Researcher: The target is the ribonuclease P protein component from Campylobacter corcagiensis: MGGLVEFSPVKSQEFSIVYEKAKKWHCDPAVVYYLASSDNKFGVIASKKIGNAVKRNRAKRVVRAAFLELKDRLKPGIYVIITRANINDMEFSSVVKSLKWSFKRLEAEK

The starting nanobody, numbered sequentially along its chain, is: EVQLVESGGGLVQAGGSLRLSCVASGITISDDIMAWYRQPPGNERDWVATIFDGNTYYADSVKGRFTVSRDNAKNTLYLQMNSLEPEDTATYYCWDIDDDIWGQGTLVTVSS

Structure prediction before any mutation:
């Protein structure tokens, strides 16, 4: 039943809750935050260190695509993924594998 | 070599103020997502503040009293700490989230 779970955007004021209370994991393309919640929320952040706006938007699209592949395996909650510059040099399949591993380490997989 | 070096810690009486600095060398932090954490004696590191794209975020315990900022010309992250309380006693660390680099910390002791 892929694609049936919906995630809404993380709102600006919710980032403080995530930074304070979420579990976090560092992987090659990203830092992944997970906070267990009955609400399903997803946000992706790319710092200016990634590069110009084109590179940042591309990095965000890669993370969103990888999240969409994995989301139906995930527990409910608030997910924030901060992209790292390494993502620019990674194949998409490697990004998916890294995020999947991170979700496993965060105990976010069903 | 890449380093983050915190300074500005010390002993201060309750109600006082301190400004912490985190100077980066070997990297430029102007575009990075940066954070302050603190580790009270005998406890785990707690999140204090994050600065991202000109936006700032604070733990509830410090909101209204602490201000994170940076000076890109000096490659330096700041934490202005006002109305200090004994519960603010901790070693304060800066963290470059993009590069996953931590400073060595600076001790802040707030006496009553």
């Amino acid at each position: 039943m892929g694609g049936l779970v919906e995630f809404s955007p993380v709102k600006s004021q919710e980032f403080s809750i995530v930074y304070e209370k979420a579990k976090k994991w560092h992987c090659d393309p990203a830092v992944v935050y997970y906070l267990a919640s009955s609400d399903n929320k997803f946000g992706v952040i790319a710092s200016k260190k990634i590069g110009n706006a084109v590179k940042r938007n591309r990095a965000k699209r890669v993370v969103r695509a990888a999240f969409l592949e994995l989301k139906d395996r995930l527990k409910p909650g608030i997910y924030v993924i901060i992209t790292r510059a390494n993502i620019n040099d990674m194949e998409f399949s490697s990004v998916v594998k890294s995020l999947k591993w991170s979700f496993k380490r965060l105990e976010a997989e069903k | 070599e890449v380093q983050l070096v915190e300074s500005g810690g010390g002993l201060v009486q309750a109600g006082g103020s301190l400004r912490l600095s985190c100077v980066a060398s070997g990297i430029t932090i102007s575009d990075d997502i940066m954070a302050w954490y603190r580790q009270p004696p005998g406890n785990e590191r707690d999140w204090v503040a994050t600065i991202f794209d000109g936006n700032t975020y604070y733990a509830d315990s410090v909101k209204g009293r602490f201000t994170v900022s940076r000076d890109n010309a000096k490659n330096t992250l700041y934490l202005q700490m006002n109305s200090l309380e004994p519960e603010d006693t901790a070693t304060y660390y800066c963290w470059d989230i993009d590069d996953d680099i931590w400073g060595q910390g600076t001790l802040v002791t707030v006496s009553s």

Modeller: All structures and binding outcomes here are computed predictions, not measurements.

Researcher: What does Y57K, in the binder's CDR2 loop, do?

Modeller: It is predicted to bind more weakly. A flexible cation replaces an aromatic ring, but neither design docks reliably, so contacts cannot explain the loss.

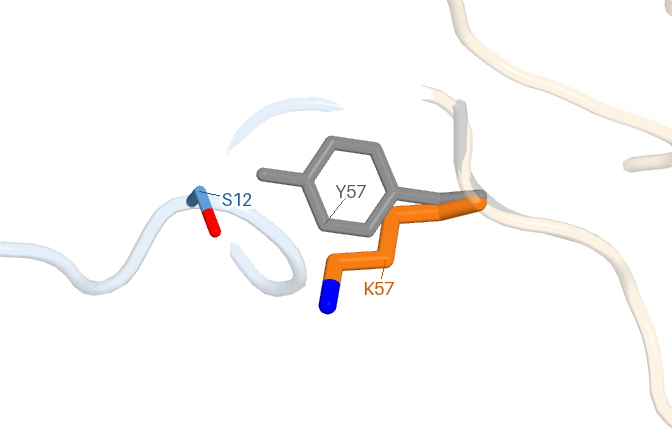
Y57K near target S12, with the old binder laid onto the new pose, the old side chain gray, the new orange and target residues blue. Here and below, any dashes link polar atoms that lie close in one sampled model; only those that persist from model to model count as bonds in the text.

Researcher: And W95M, in CDR3?

Modeller: Predicted binding is weaker than the start's. Methionine gives up tryptophan's broad ring, though neither pose is certain enough to assign contacts.

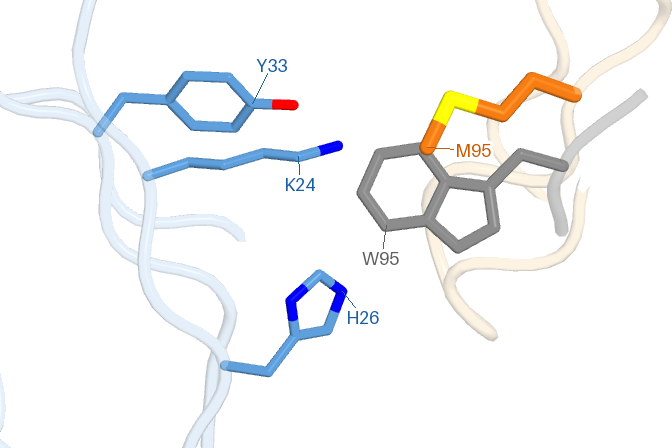
W95M with target K24, H26 and Y33.

Researcher: What about Y57F?

Modeller: This too is predicted to bind more weakly. Only the hydroxyl is removed, which suggests it matters, but the pose remains unresolved.

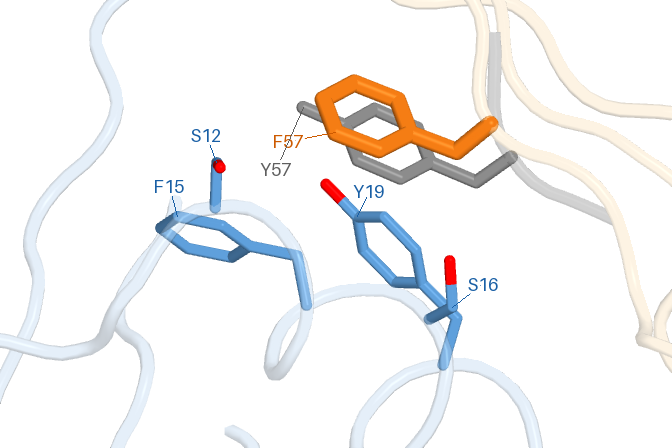
Y57F with target S12, F15, S16 and Y19.

Researcher: How does D99N in CDR3 fare?

Modeller: The variant is expected to bind more weakly. It loses a negative charge while keeping a similar shape; no dependable pose reveals a partner.

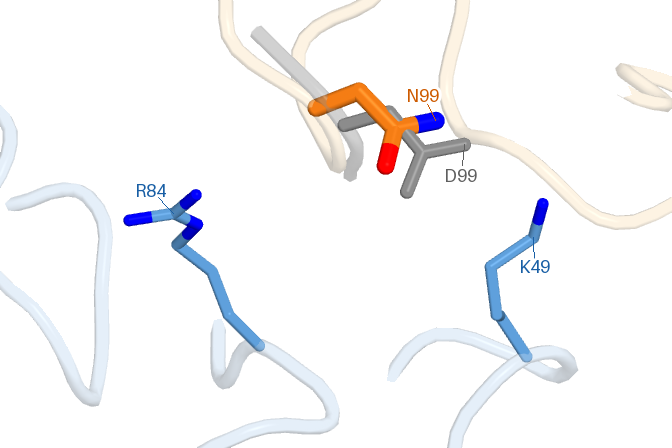
D99N with target K49 and R84.

Researcher: And I27Y, in CDR1?

Modeller: Weaker binding is predicted, so the start remains the reference. With either the branched chain or the ring, placement is too uncertain to interpret.

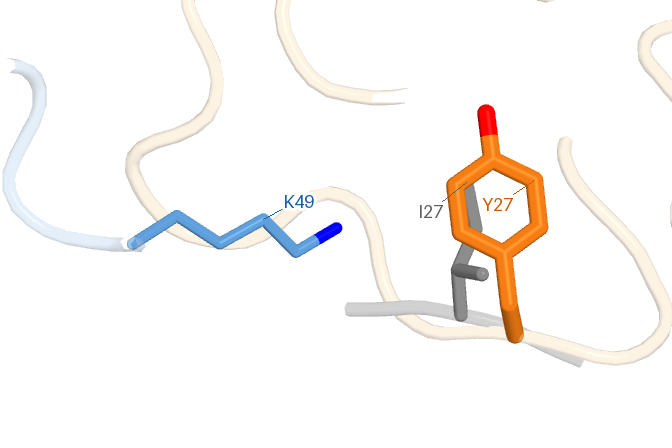
I27Y with target K49.

Researcher: What happens with G54S in CDR2?

Modeller: It is predicted to bind more tightly and becomes the reference. The binder now has a credible pose, although its S54 makes no consistent target contact. Serine is less flexible than glycine and may steady the loop.

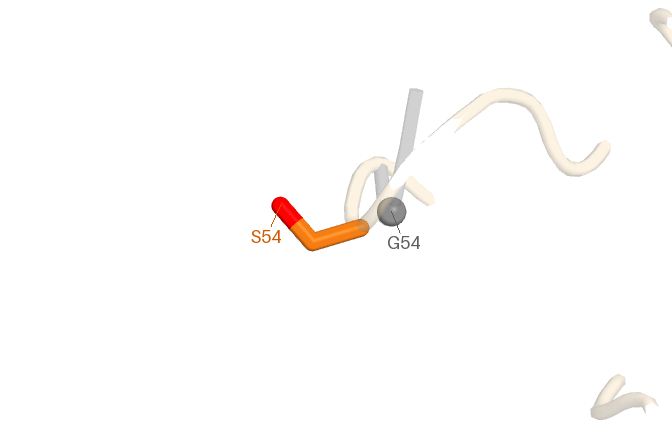
G54S, with no target residue close enough to draw.

Researcher: What about T50W, in the same loop?

Modeller: Predicted binding is much weaker. Binder T50 rests against target Y19, whereas with tryptophan the pose becomes uncertain. The large ring probably does not fit there.

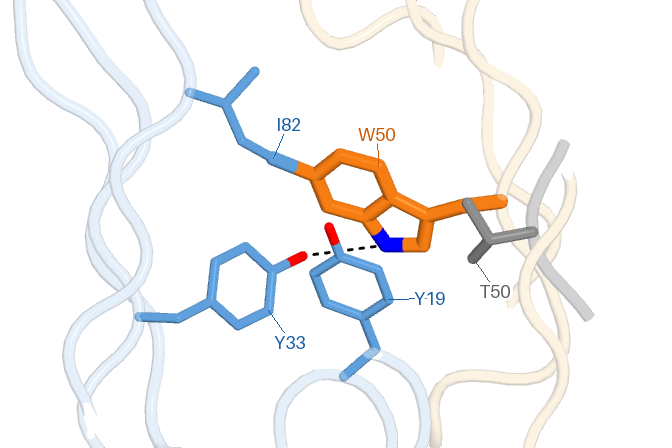
T50W with target Y19, Y33 and I82.

Researcher: And A59I, also in CDR2?

Modeller: It is predicted to bind more weakly. Alanine just grazes target E20, and isoleucine leaves no reliable pose. A larger hydrophobic group may sit poorly beside that carboxylate.

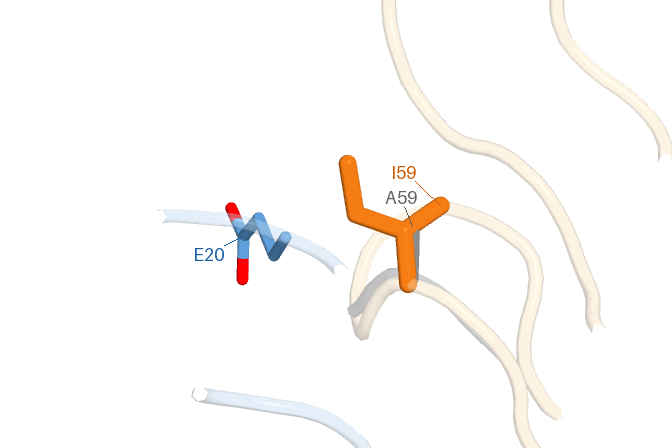
A59I with target E20.

Researcher: What does D31N do in CDR1?

Modeller: Predicted binding is about unchanged, so the reference keeps D31. Both residues lie against target K48, and asparagine adds a hydrogen bond between its backbone and that of target K49, without evident benefit.

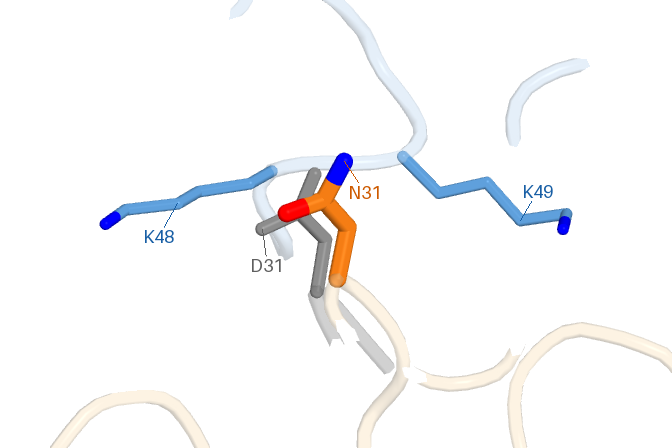
D31N with target K48 and K49.

Researcher: How about F52R, in CDR2?

Modeller: This variant is predicted to bind more tightly and becomes the reference. Arginine leans on target I45, as phenylalanine does, so the contacts do not explain the gain. Its long chain may preserve the packing while its charged tip suits solvent better.

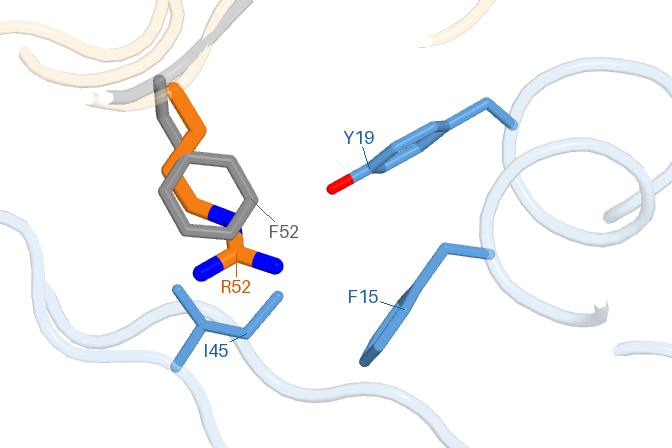
F52R with target F15, Y19 and I45.

Researcher: And D98L, in CDR3?

Modeller: Tighter binding is predicted, and the replacement is carried forward. Leucine gives up aspartate's hydrogen bond to target S47 but reaches target I82, while keeping the packing against target K49 and the backbone hydrogen bond to target R84. A nonpolar chain plausibly suits that isoleucine.

Elsewhere, binder R52 gains a hydrogen bond to target Y19, and target H26 bonds to the backbone of binder I97 instead of to binder D100. Binder D60 also no longer sits near the like charge of target E20, so the benefit may be spread across the interface.

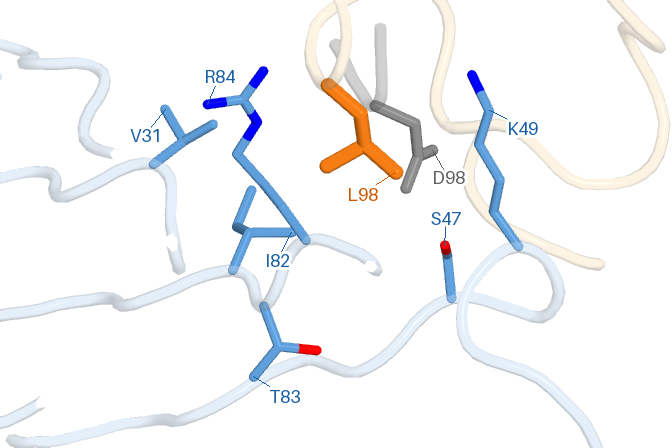
D98L with target V31, S47, K49, I82, T83 and R84.

Researcher: What about I97M next door?

Modeller: It is predicted to bind more tightly, making it the reference. Isoleucine packs against target V31; methionine keeps that and adds target Y19, Y33 and I82. The backbone hydrogen bond to target H26 persists. The longer, unbranched chain seems to fill this hydrophobic patch better.

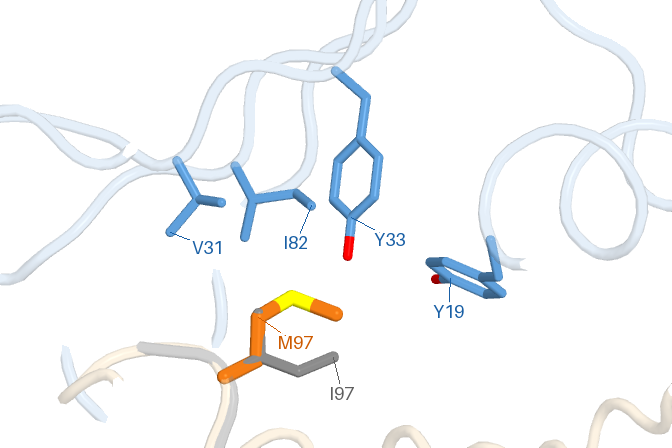
I97M with target Y19, V31, Y33 and I82.

Researcher: How does I33T in CDR1 fare?

Modeller: The prediction is much weaker binding. Isoleucine only brushes target I82, and the smaller, polar threonine has no lasting target contact. Binder D31 loses its backbone bond to target K49, while binder M97 and L98 come away from target Y19 and K49, respectively.

Binder D32 gains packing against target K49, and binder D53 a salt bridge to target K48, without compensating. Binder I33 may help position the surrounding loops.

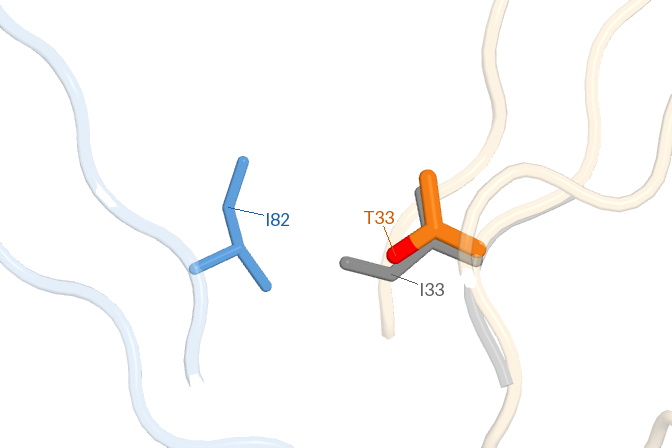
I33T with target I82.

Researcher: And T56K, in CDR2?

Modeller: It is expected to bind about as tightly as the reference and is not kept. Neither residue consistently meets the target, so the added charge apparently finds no partner.

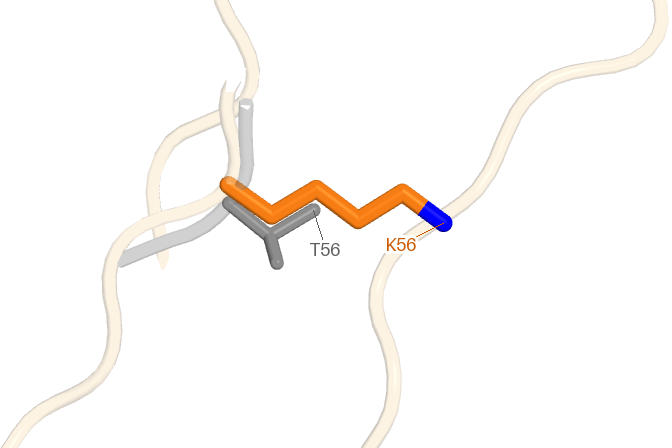
T56K, with no target residue close enough to draw.

Researcher: What does L98Y do in CDR3?

Modeller: It is predicted to bind much more weakly. Tyrosine retains leucine's contact with target K49 and backbone bond to R84, adds packing against target S47, R84 and A85, and hydrogen bonds to the A85 backbone.

However, target K49 loses its backbone bond with binder D31 and its salt bridge with binder D99, though it gains packing from binder D32. Binder M97 also leaves target Y19. The bulky ring appears to win contacts at its neighbours' expense.

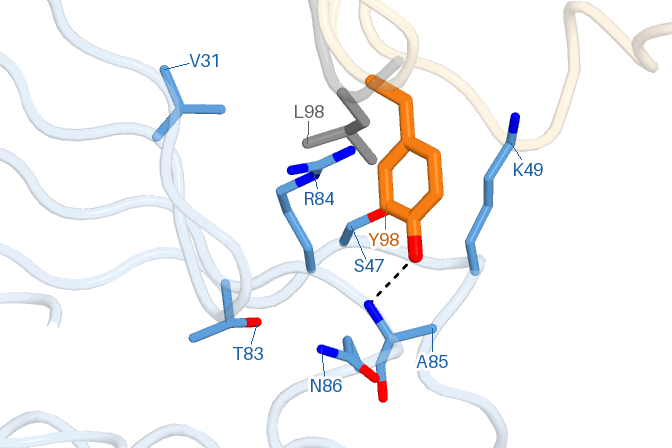
L98Y with target V31, S47, K49, R84 and A85.

Researcher: What about D99G, beside it?

Modeller: Predicted binding stays about level, and the reference keeps D99. Aspartate's salt bridge to target K49 gives way to a glancing contact with target R84, so that bridge seems dispensable in this design.

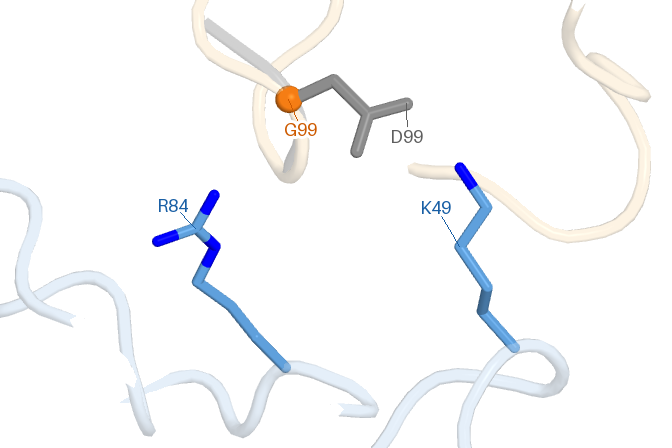
D99G with target K49 and R84.

Researcher: And I33L, in CDR1?

Modeller: Much weaker binding is predicted. Leucine sits more fully against target I82, and binder D53 gains a salt bridge to target K48. Yet target K49 loses its backbone bond with binder D31 and its salt bridge with binder D32, and binder M97 leaves target V31. Since threonine also fares poorly, isoleucine's particular size and branching probably matter.

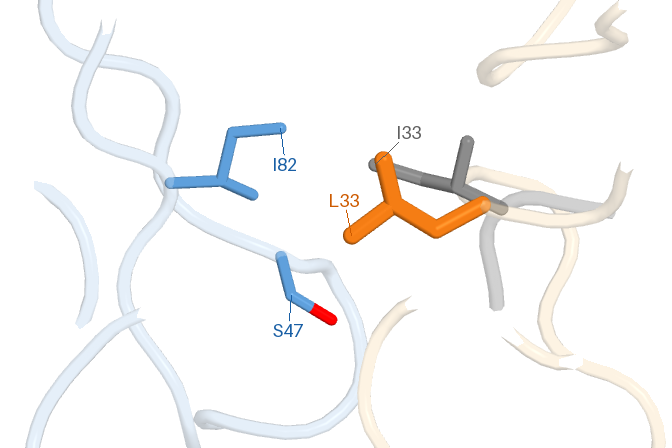
I33L with target S47 and I82.

Researcher: How about I27E, in the same loop?

Modeller: Predicted binding is essentially the same, so the reference stands. Glutamate turns isoleucine's faint contact with target K49 into a salt bridge, and binder D32 gains packing there. That lysine already has acidic partners, so another may add little.

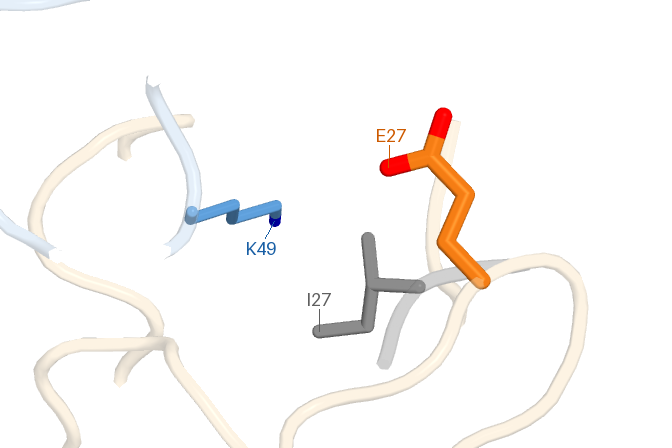
I27E with target K49.

Researcher: Which design comes out best overall?

Modeller: G54S/F52R/D98L/I97M, which has a confidently modelled interface and is predicted to bind much more tightly than the start: EVQLVESGGGLVQAGGSLRLSCVASGITISDDIMAWYRQPPGNERDWVATIRDSNTYYADSVKGRFTVSRDNAKNTLYLQMNSLEPEDTATYYCWDMLDDIWGQGTLVTVSS

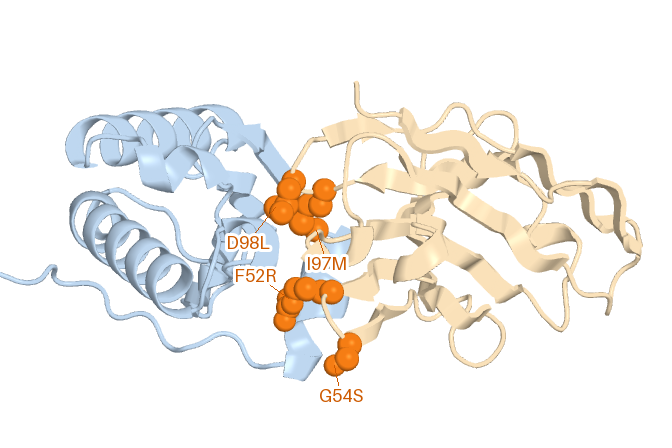
The whole complex, with the target pale blue, the binder pale orange and the G54S/F52R/D98L/I97M side chains as orange spheres.

Researcher: What does this target want from a binder?

Modeller: The predictions favor nonpolar side chains of moderate size in CDR3: methionine at 97 for the patch of target Y19, V31, Y33 and I82, and leucine at 98 against target K49. Their backbones bond to target H26 and R84, respectively. In CDR2, they favor arginine at 52, against target I45, and serine at 54, which probably acts indirectly.

They also favor keeping the binder's aromatic W95, against target K24 and H26, its Y57, against target F15 and Y19, and its small T50, against target Y19. Binder framework W47 covers target S16, Y19 and E20, and binder D100 meets target H26, though no variant tests either. Binder D31, D32 and D99 surround target K49, but removing the charge at 31 or 99 in the improved designs, or adding one at 27, changes little.

The predictions disfavor bulky replacements at binder positions 50, 59 and 98, and either threonine or leucine in place of binder I33. Extra contacts at one position are a poor trade when neighbouring residues lose theirs.